# Mutations in a minibinder against a Streptomyces DUF2188 protein

The target is a DUF2188 domain-containing protein from Streptomyces.

Target sequence: MSRLPDPPAPALTWEPEVLDAARATPAPLYAVALPDTAGHGWNISLLDGSGEVRDAFTATDLEEADRELQQRGYLSMAAAMGRDWERLTPNRHESRYGTPVFRDPGEPL

Starting binder sequence: SLSLKELKKLLSKKWEKMMKAFRELIDVAEEHRKGGNKEDEELEKAFRKKWKEYKEASNEFFEVLDEIAAQ

Here is the predicted structure of the unmutated complex.
């Protein structure tokens, strides 16, 4: 089995509202997705720069994870760019995916 | 080799490098938008370079995070 090629660079064109939100975020977080050991779905953790988990939830797939992030007032770089989350550390037992998240400056509860 | 305290300081430095690269990606995309999203080879090249830098910084951050978890 040949090694998969690197994913293409994301598109340079972004929605203006997304760019504004990203530029306004003073302390972005990093969302990490690990497979649920129970057999379906993902455990999502939002990490800060010290490695602490600031929020966590589960999702059945990463598209649902992005919707839940938006419900919580975040917008992921992956969603902003219209692409999949980045695959992290491929030599672990399970796949791990991740994306930075920034806070929507206009979001209320 | 590094103590937990030293690893946490390194983690913070790797985080800042990753976030700086992320913000620079956003700056290139903003410059492109301000120019009307017209085809621009120089901006495209800059964006791809910053994407690579971000990806490398992200790998470094997670390497340190994994080392902390192994302690």
């Amino acid at each position: 089995m040949s090694r998969l090629p690197d994913p293409p660079a994301p598109a340079l064109t972004w929605e203006p509202e997304v760019l504004d939100a990203a530029r306004a975020t003073p302390a972005p977080l990093y969302a990490v997705a690990l497979p649920d050991t129970a057999g379906h779905g993902w455990n999502i953790s939002l990490l800060d720069g010290s490695g602490e988990v600031r929020d966590a939830f589960t999702a059945t797939d990463l598209e649902e994870a992005d919707r839940e992030l938006q419900q919580r007032g975040y917008l992921s770089m992956a969603a902003a760019m219209g692409r999949d989350w980045e695959r992290l550390t491929p030599n672990r037992h399970e796949s791990r995916y991740g994306t930075p998240v920034f806070r929507d400056p206009g979001e209320p509860l | 080799s590094l103590s937990l305290k030293e690893l946490k300081k390194l983690l913070s430095k790797k985080w800042e490098k990753m976030m700086k690269a992320f913000r620079e990606l956003i700056d290139v995309a903003e410059e492109h938008r301000k120019g009307g999203n017209k085809e621009d080879e120089e901006l495209e090249k800059a964006f791809r370079k910053k994407w690579k830098e971000y990806k490398e910084a992200s790998n470094e951050f997670f390497e340190v995070l994994d080392e902390i978890a192994a302690q």

All structures and binding effects described here are computed predictions, not measurements.

## Charged side chains on the two helices

In round 1, L11R+K55R+S58R raises computed binding sharply over the starting design. On binder helix 2, K55 and S58 only graze the target, whereas both arginines form salt bridges with target E86. R55 also hydrogen-bonds to the backbone of target P7, though it lies near the like charge of target R83, and R58 rests on target Y30 and L88. On helix 1, R11 adds a backbone hydrogen bond to the existing contact with target S50. Arginine's reach and charge plausibly explain the gain, but no mutation is tested alone. This variant becomes the template, the design on which further mutations are made.

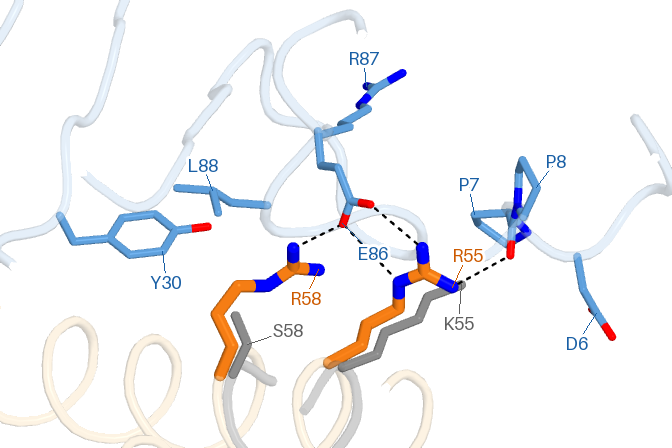
K55R+S58R near target P7, Y30, E86 and L88, with old side chains in gray, new ones in orange and target residues in blue. Each close-up shows one of several predicted models, with close polar atoms joined by dashes; some don't hold up in repeat predictions, and the text doesn't count them.

In round 2, E30R+R33M+D66L is far inferior to the template by the score. Binder E30, R33 and D66 form salt bridges with target R23, D20 and R96, respectively, and the mutations reverse or remove their charges. Poorer charge pairing is a likely cause, although the variant has no reliable modelled position to inspect.

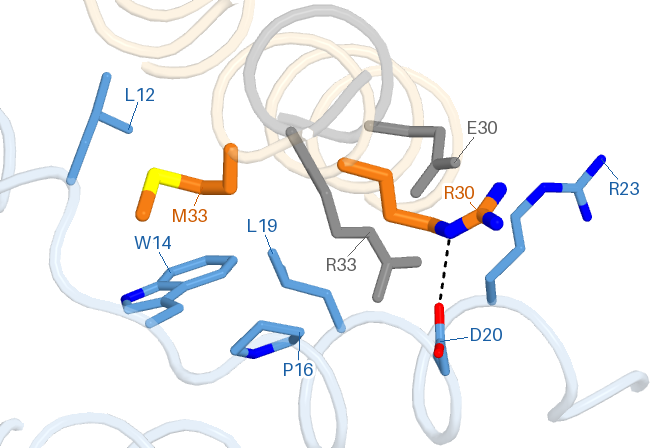
E30R+R33M beside target L19, D20 and R23.

## Aromatic side chains and the surrounding polar contacts

Round 3 introduces N37M+F47L+F62H, and computed binding drops steeply. In the template, binder N37 touches target T13, F47 lies against target P10, A11, L12 and W14, and F62 covers target Y30, V32, L47 and L88. A polar histidine may suit that last, hydrophobic patch poorly, but the new contacts cannot be assigned with confidence.

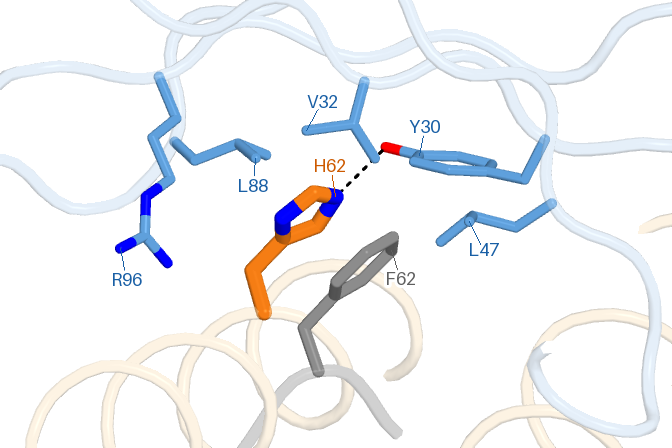
F62H among target Y30, V32, L47 and L88.

F22Y+H32N+D66E, in round 4, is also much inferior by the score. Binder F22 normally sits among target P28, M77, P100 and F102, where an added hydroxyl could be costly to bury. The hydrogen bond from H32 to target T13 and the salt bridge from D66 to target R96 may also depend on side-chain length. The predicted complex is too uncertain to test these ideas.

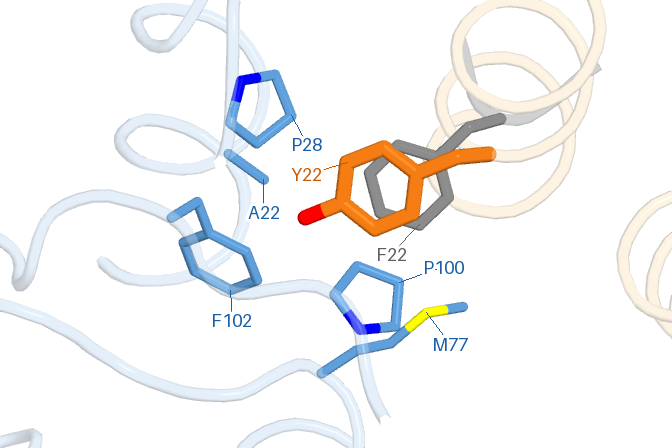
F22Y with target P28, M77, P100 and F102.

With R23N+F47H+Y54F in round 5, computed binding goes down markedly. Binder position 23 loses its hydrogen bond to the backbone of target P26. H47 keeps target L12 and hydrogen-bonds to W14 but leaves P10 and A11, while F54 settles on target P100. Target R23 also switches its salt bridge from binder E30 to D27, so the cost may be partly indirect.

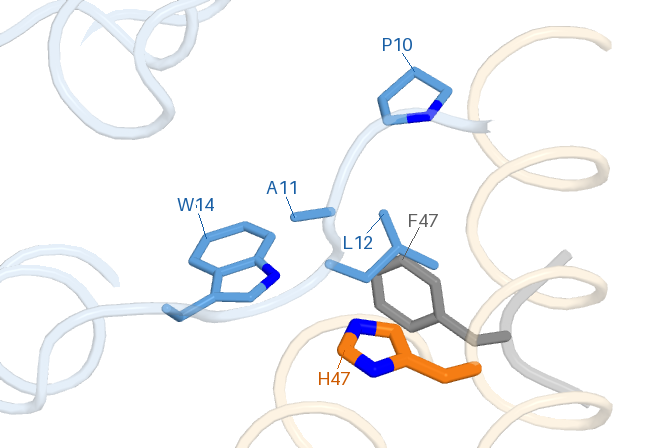
F47H against target P10, A11, L12 and W14.

In round 6, R11S+M18F+H32T is inferior by the score. The short S11 no longer reaches target S50, and T32 retains target L12 but loses the packing and hydrogen bond with T13. F18 meets target Y30 as methionine does. The shortened side chains therefore seem the likelier cause, along with the lost salt bridge between binder R33 and target D20.

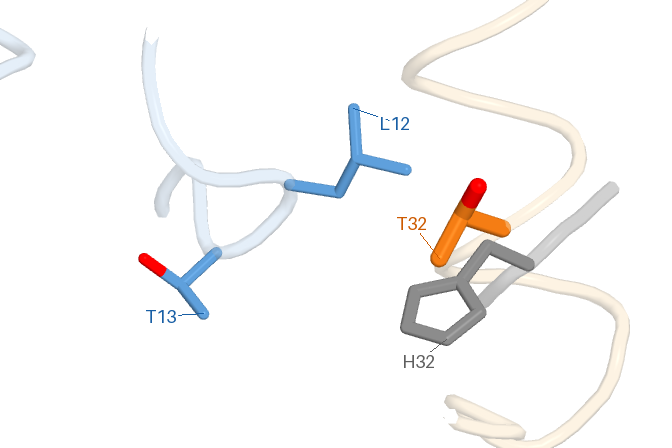
H32T next to target L12 and T13.

Round 7 tests W15N+M18Y+W51K, which greatly lowers computed binding. In the template, binder W15 lies on target D48 and G49, M18 on target Y30, and W51 on target A9, P10, M77 and E86. Asparagine and lysine probably cannot replace the broad surface of tryptophan, though no dependable arrangement emerges for the variant.

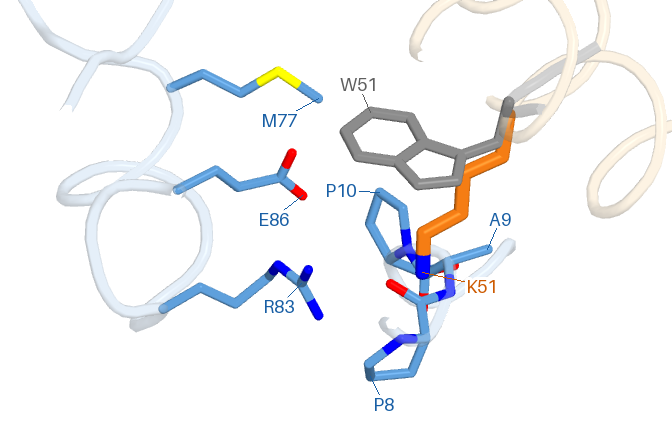
W51K, with the variant overlaid on the template's pose, near target A9, P10, M77 and E86.

In round 8, E30D+Y54Q+D66N proves far inferior by the score. Binder D30 preserves the salt bridge with target R23, while Q54 gives up tyrosine's marginal contact with target Y30 and P100. N66 holds target R96 by a hydrogen bond in place of a salt bridge. Lost charge and nonpolar surface may contribute, but these modest changes do not fully explain so large a drop.

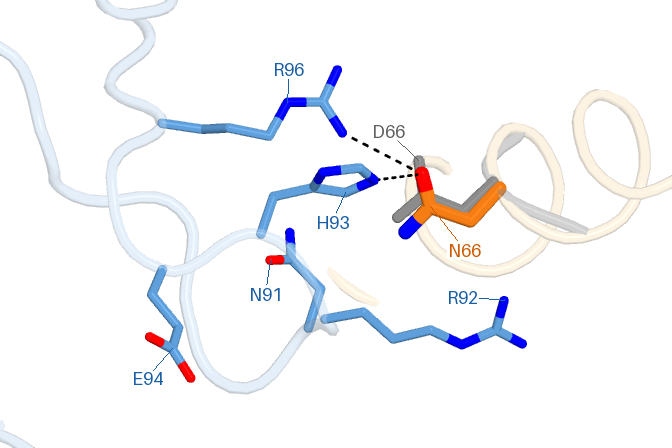
D66N near target R92, E94 and R96.

## The target's N-terminal loop and the surface around M77 and E86

E44N+F47A+R55E, in round 9, leaves computed binding about the same, and the template is retained. Binder N44 loosens its contact with target L12, A47 keeps only L12 of the phenylalanine's partners, and E55 loses target P7 and E86. Meanwhile, binder Y54 gains a hydrogen bond to target E86, and H32 gains one to the backbone of target L12. These may compensate, and neither F47 nor R55 appears indispensable here.

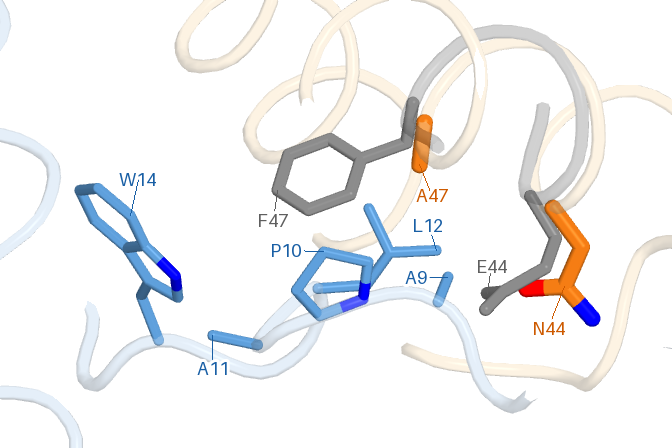
E44N+F47A alongside target A9, P10, A11, L12 and W14.

In round 10, F22V+R58Y+D66Q sends computed binding far down. Binder V22 still reaches target P100 and F102, but not P28 or M77. Y58 preserves the packing on target Y30 and L88 without the salt bridge to E86, and Q66 merely brushes target R96. Reduced hydrophobic contact and lost charge pairs are both plausible causes.

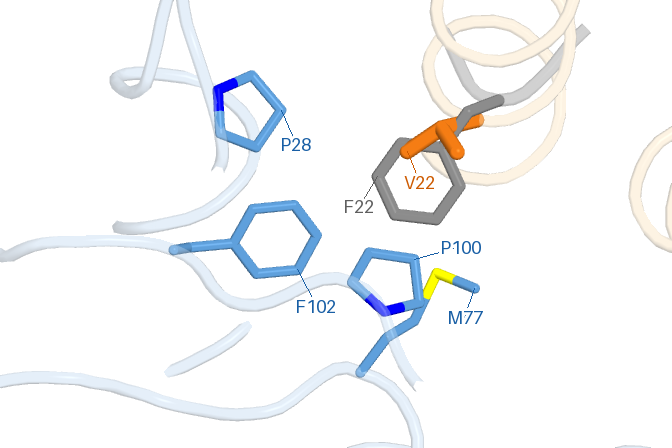
F22V facing target P28, M77, P100 and F102.

The round 11 variant, R11L+R55E+R58S, is greatly inferior by the score. It cannot be placed reliably on the target, and it lacks the arginines that engage target S50 and E86. Because R55E is tolerated in round 9, where binder R11 and R58 remain, one or both of those residues probably matter more than R55. Target E86 may need a positive partner nearby.

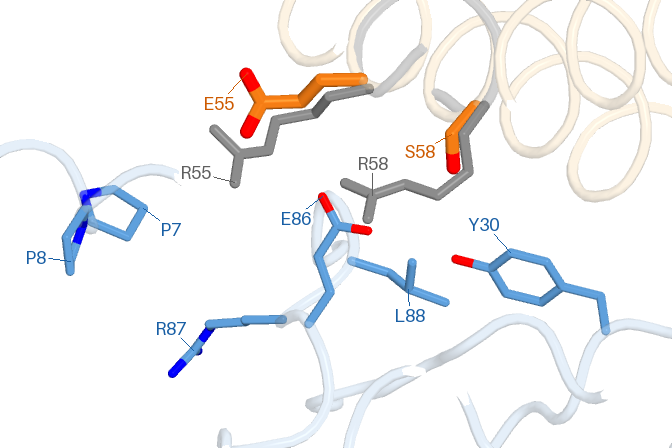
R55E+R58S near target P7, Y30, E86 and L88.

## The hydrophobic patches around target L47 and F102

In round 12, E30Y+E44Y+F62I causes a large fall in computed binding. The tyrosine at binder position 30 touches target L19 and R23 but forfeits the salt bridge, while Y44 meets target L12 as glutamate does. I62 keeps target L88 and loses Y30, V32 and L47, suggesting that this patch needs the reach of a ring as well as hydrophobicity.

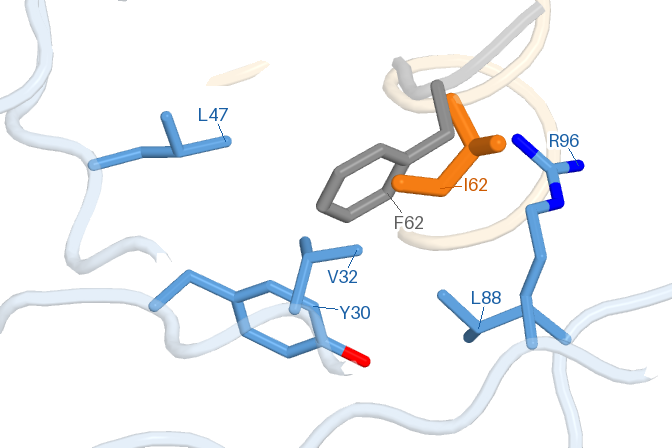
F62I beside target Y30, V32, L47 and L88.

Round 13 brings K14R+F22L+Y54L, which is superior by the score. Binder L22 retains target P28, P100 and F102. It releases target M77, which is taken up by L54, replacing a tyrosine that hardly reaches the target. Binder W15 gains target L29 and Y30, and I26 gains target F102. Position 14 has no stable contact before or after, so hydrophobic repacking is the likelier explanation, though it is not isolated. All three mutations enter the template.

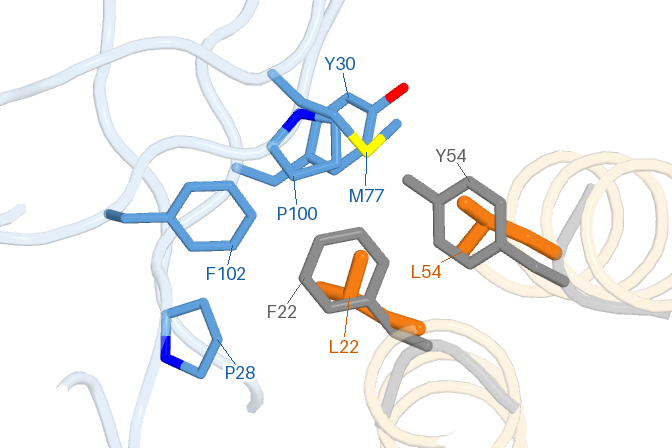
F22L+Y54L with target P28, Y30, M77, P100 and F102.

In round 14, H32F+W51N+F62Y is far inferior to the new template by the score. Binder F32 cannot make histidine's hydrogen bond to target T13, and N51 lacks the ring that spans target P10, M77, M81 and E86. Y62 would bring a hydroxyl toward target V32, L47 and L88. Any of these could be harmful, and the variant's placement is unresolved.

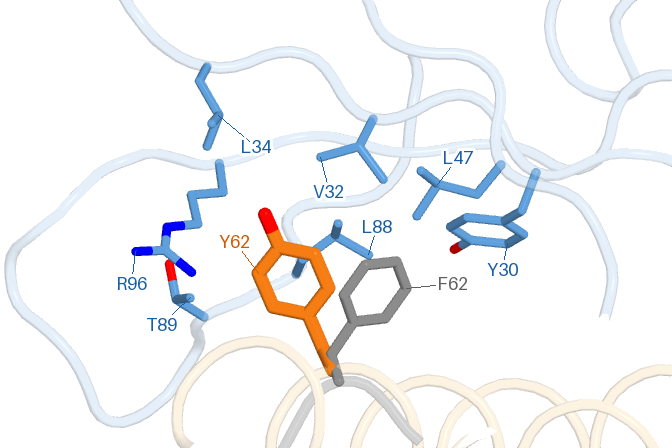
F62Y amid target Y30, V32, L34, L47 and L88.

## The target's R23 helix and G49 loop

With I26Q+R33A+R58Y in round 15, computed binding goes down steeply. Binder I26 nestles against target W14, A22, R23 and F102, a largely nonpolar site that probably disfavors glutamine. The other mutations remove the binder's salt-bridge partners for target D20 and, at position 58, for target E86. No trustworthy complex is predicted to show what replaces these contacts.

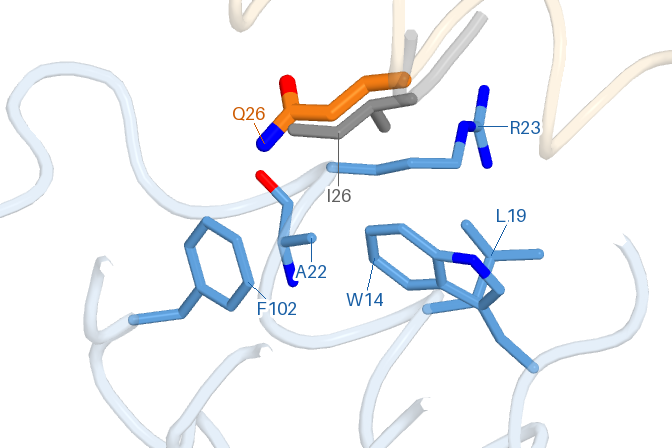
I26Q, with the variant superimposed on the template's pose, near target W14, A22, R23 and F102.

In round 16, E30G+F61D+F62G is much inferior by the score. The glycines delete the side chains that pair with target R23 and cover the patch around target L47, and they may destabilize both binder helices. Binder F61 only skims target D48 and G49, but aspartate there could be repelled by D48. The resulting binding geometry is uncertain.

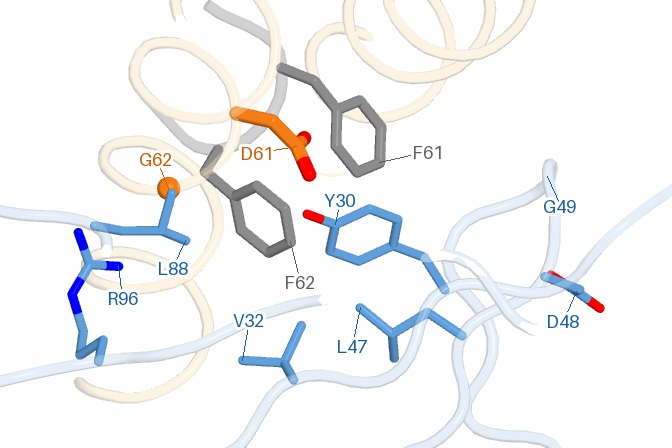
F61D+F62G by target Y30, L47, D48, G49 and L88.

Round 17 tests I26L+R48D+F61W, and computed binding goes up. Binder L26 keeps isoleucine's partners and adds target L19. W61 turns a glancing contact into packing against target Y30, L47 and G49, with a hydrogen bond to the G49 backbone that phenylalanine's ring cannot donate. Binder D27 also pairs with target R23. Together these gains appear to outweigh the loss of target A9 from position 48 and of the salt bridge between binder R33 and target D20. The variant becomes the template.

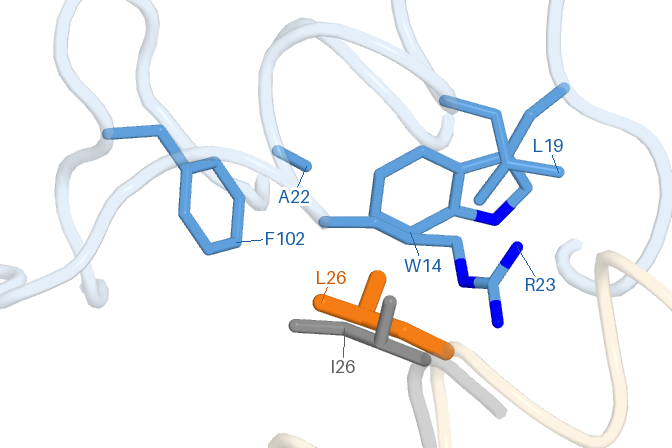
I26L among target W14, L19, A22, R23 and F102.

In round 18, D27W+E30Y+R33Y is inferior by the score and is not carried forward. Binder positions 27 and 30 both lose their salt bridges to target R23: the tryptophan makes no lasting contact, and the tyrosine only leans on that arginine. Binder Y33 preserves the packing on target P16 and L19. Aromatic bulk seems a poor substitute for negative charge here.

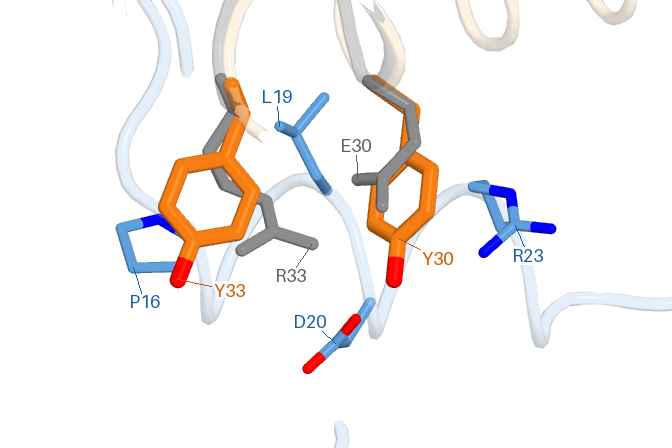
E30Y+R33Y opposite target P16, L19, D20 and R23.

## The interface as a whole

The best design is the round 17 template, which is far superior to the starting design by the score. It carries L11R+K14R+F22L+I26L+R48D+Y54L+K55R+S58R+F61W.

Final binder sequence: SLSLKELKKLRSKRWEKMMKALRELLDVAEEHRKGGNKEDEELEKAFDKKWKELREARNEWFEVLDEIAAQ

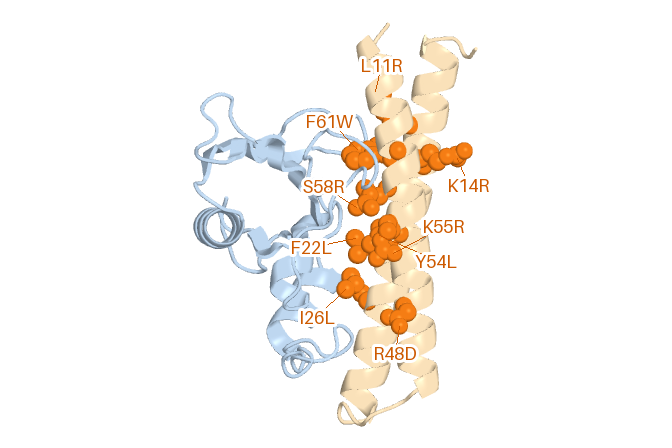
The whole final complex, with the target in pale blue, the binder in pale orange and side chains that differ from the start as orange spheres.

Because every round combines mutations, preferences at single positions are inferences. The predictions favor a hydrophobic center, with binder leucines at 22, 26 and 54 against target P28, F102, W14 and M77. Around target Y30 and L47 they favor large rings: binder W15, F62 and W61, the last also bonding to the target backbone. Binder W51 and H32 engage the target's N-terminal loop, whereas F47 appears more dispensable.

Around this center, the predictions favor binder arginines at 11, toward target S50, and at 58, toward target E86, with R55 less critical. Acidic residues suit positions 27 and 30, facing target R23, and position 66, facing target R92 and R96. They disfavor removing these charge pairs, shrinking binder W15, W51 or F62, shortening position 22 to valine, and placing polar groups at 22, 26 or 62.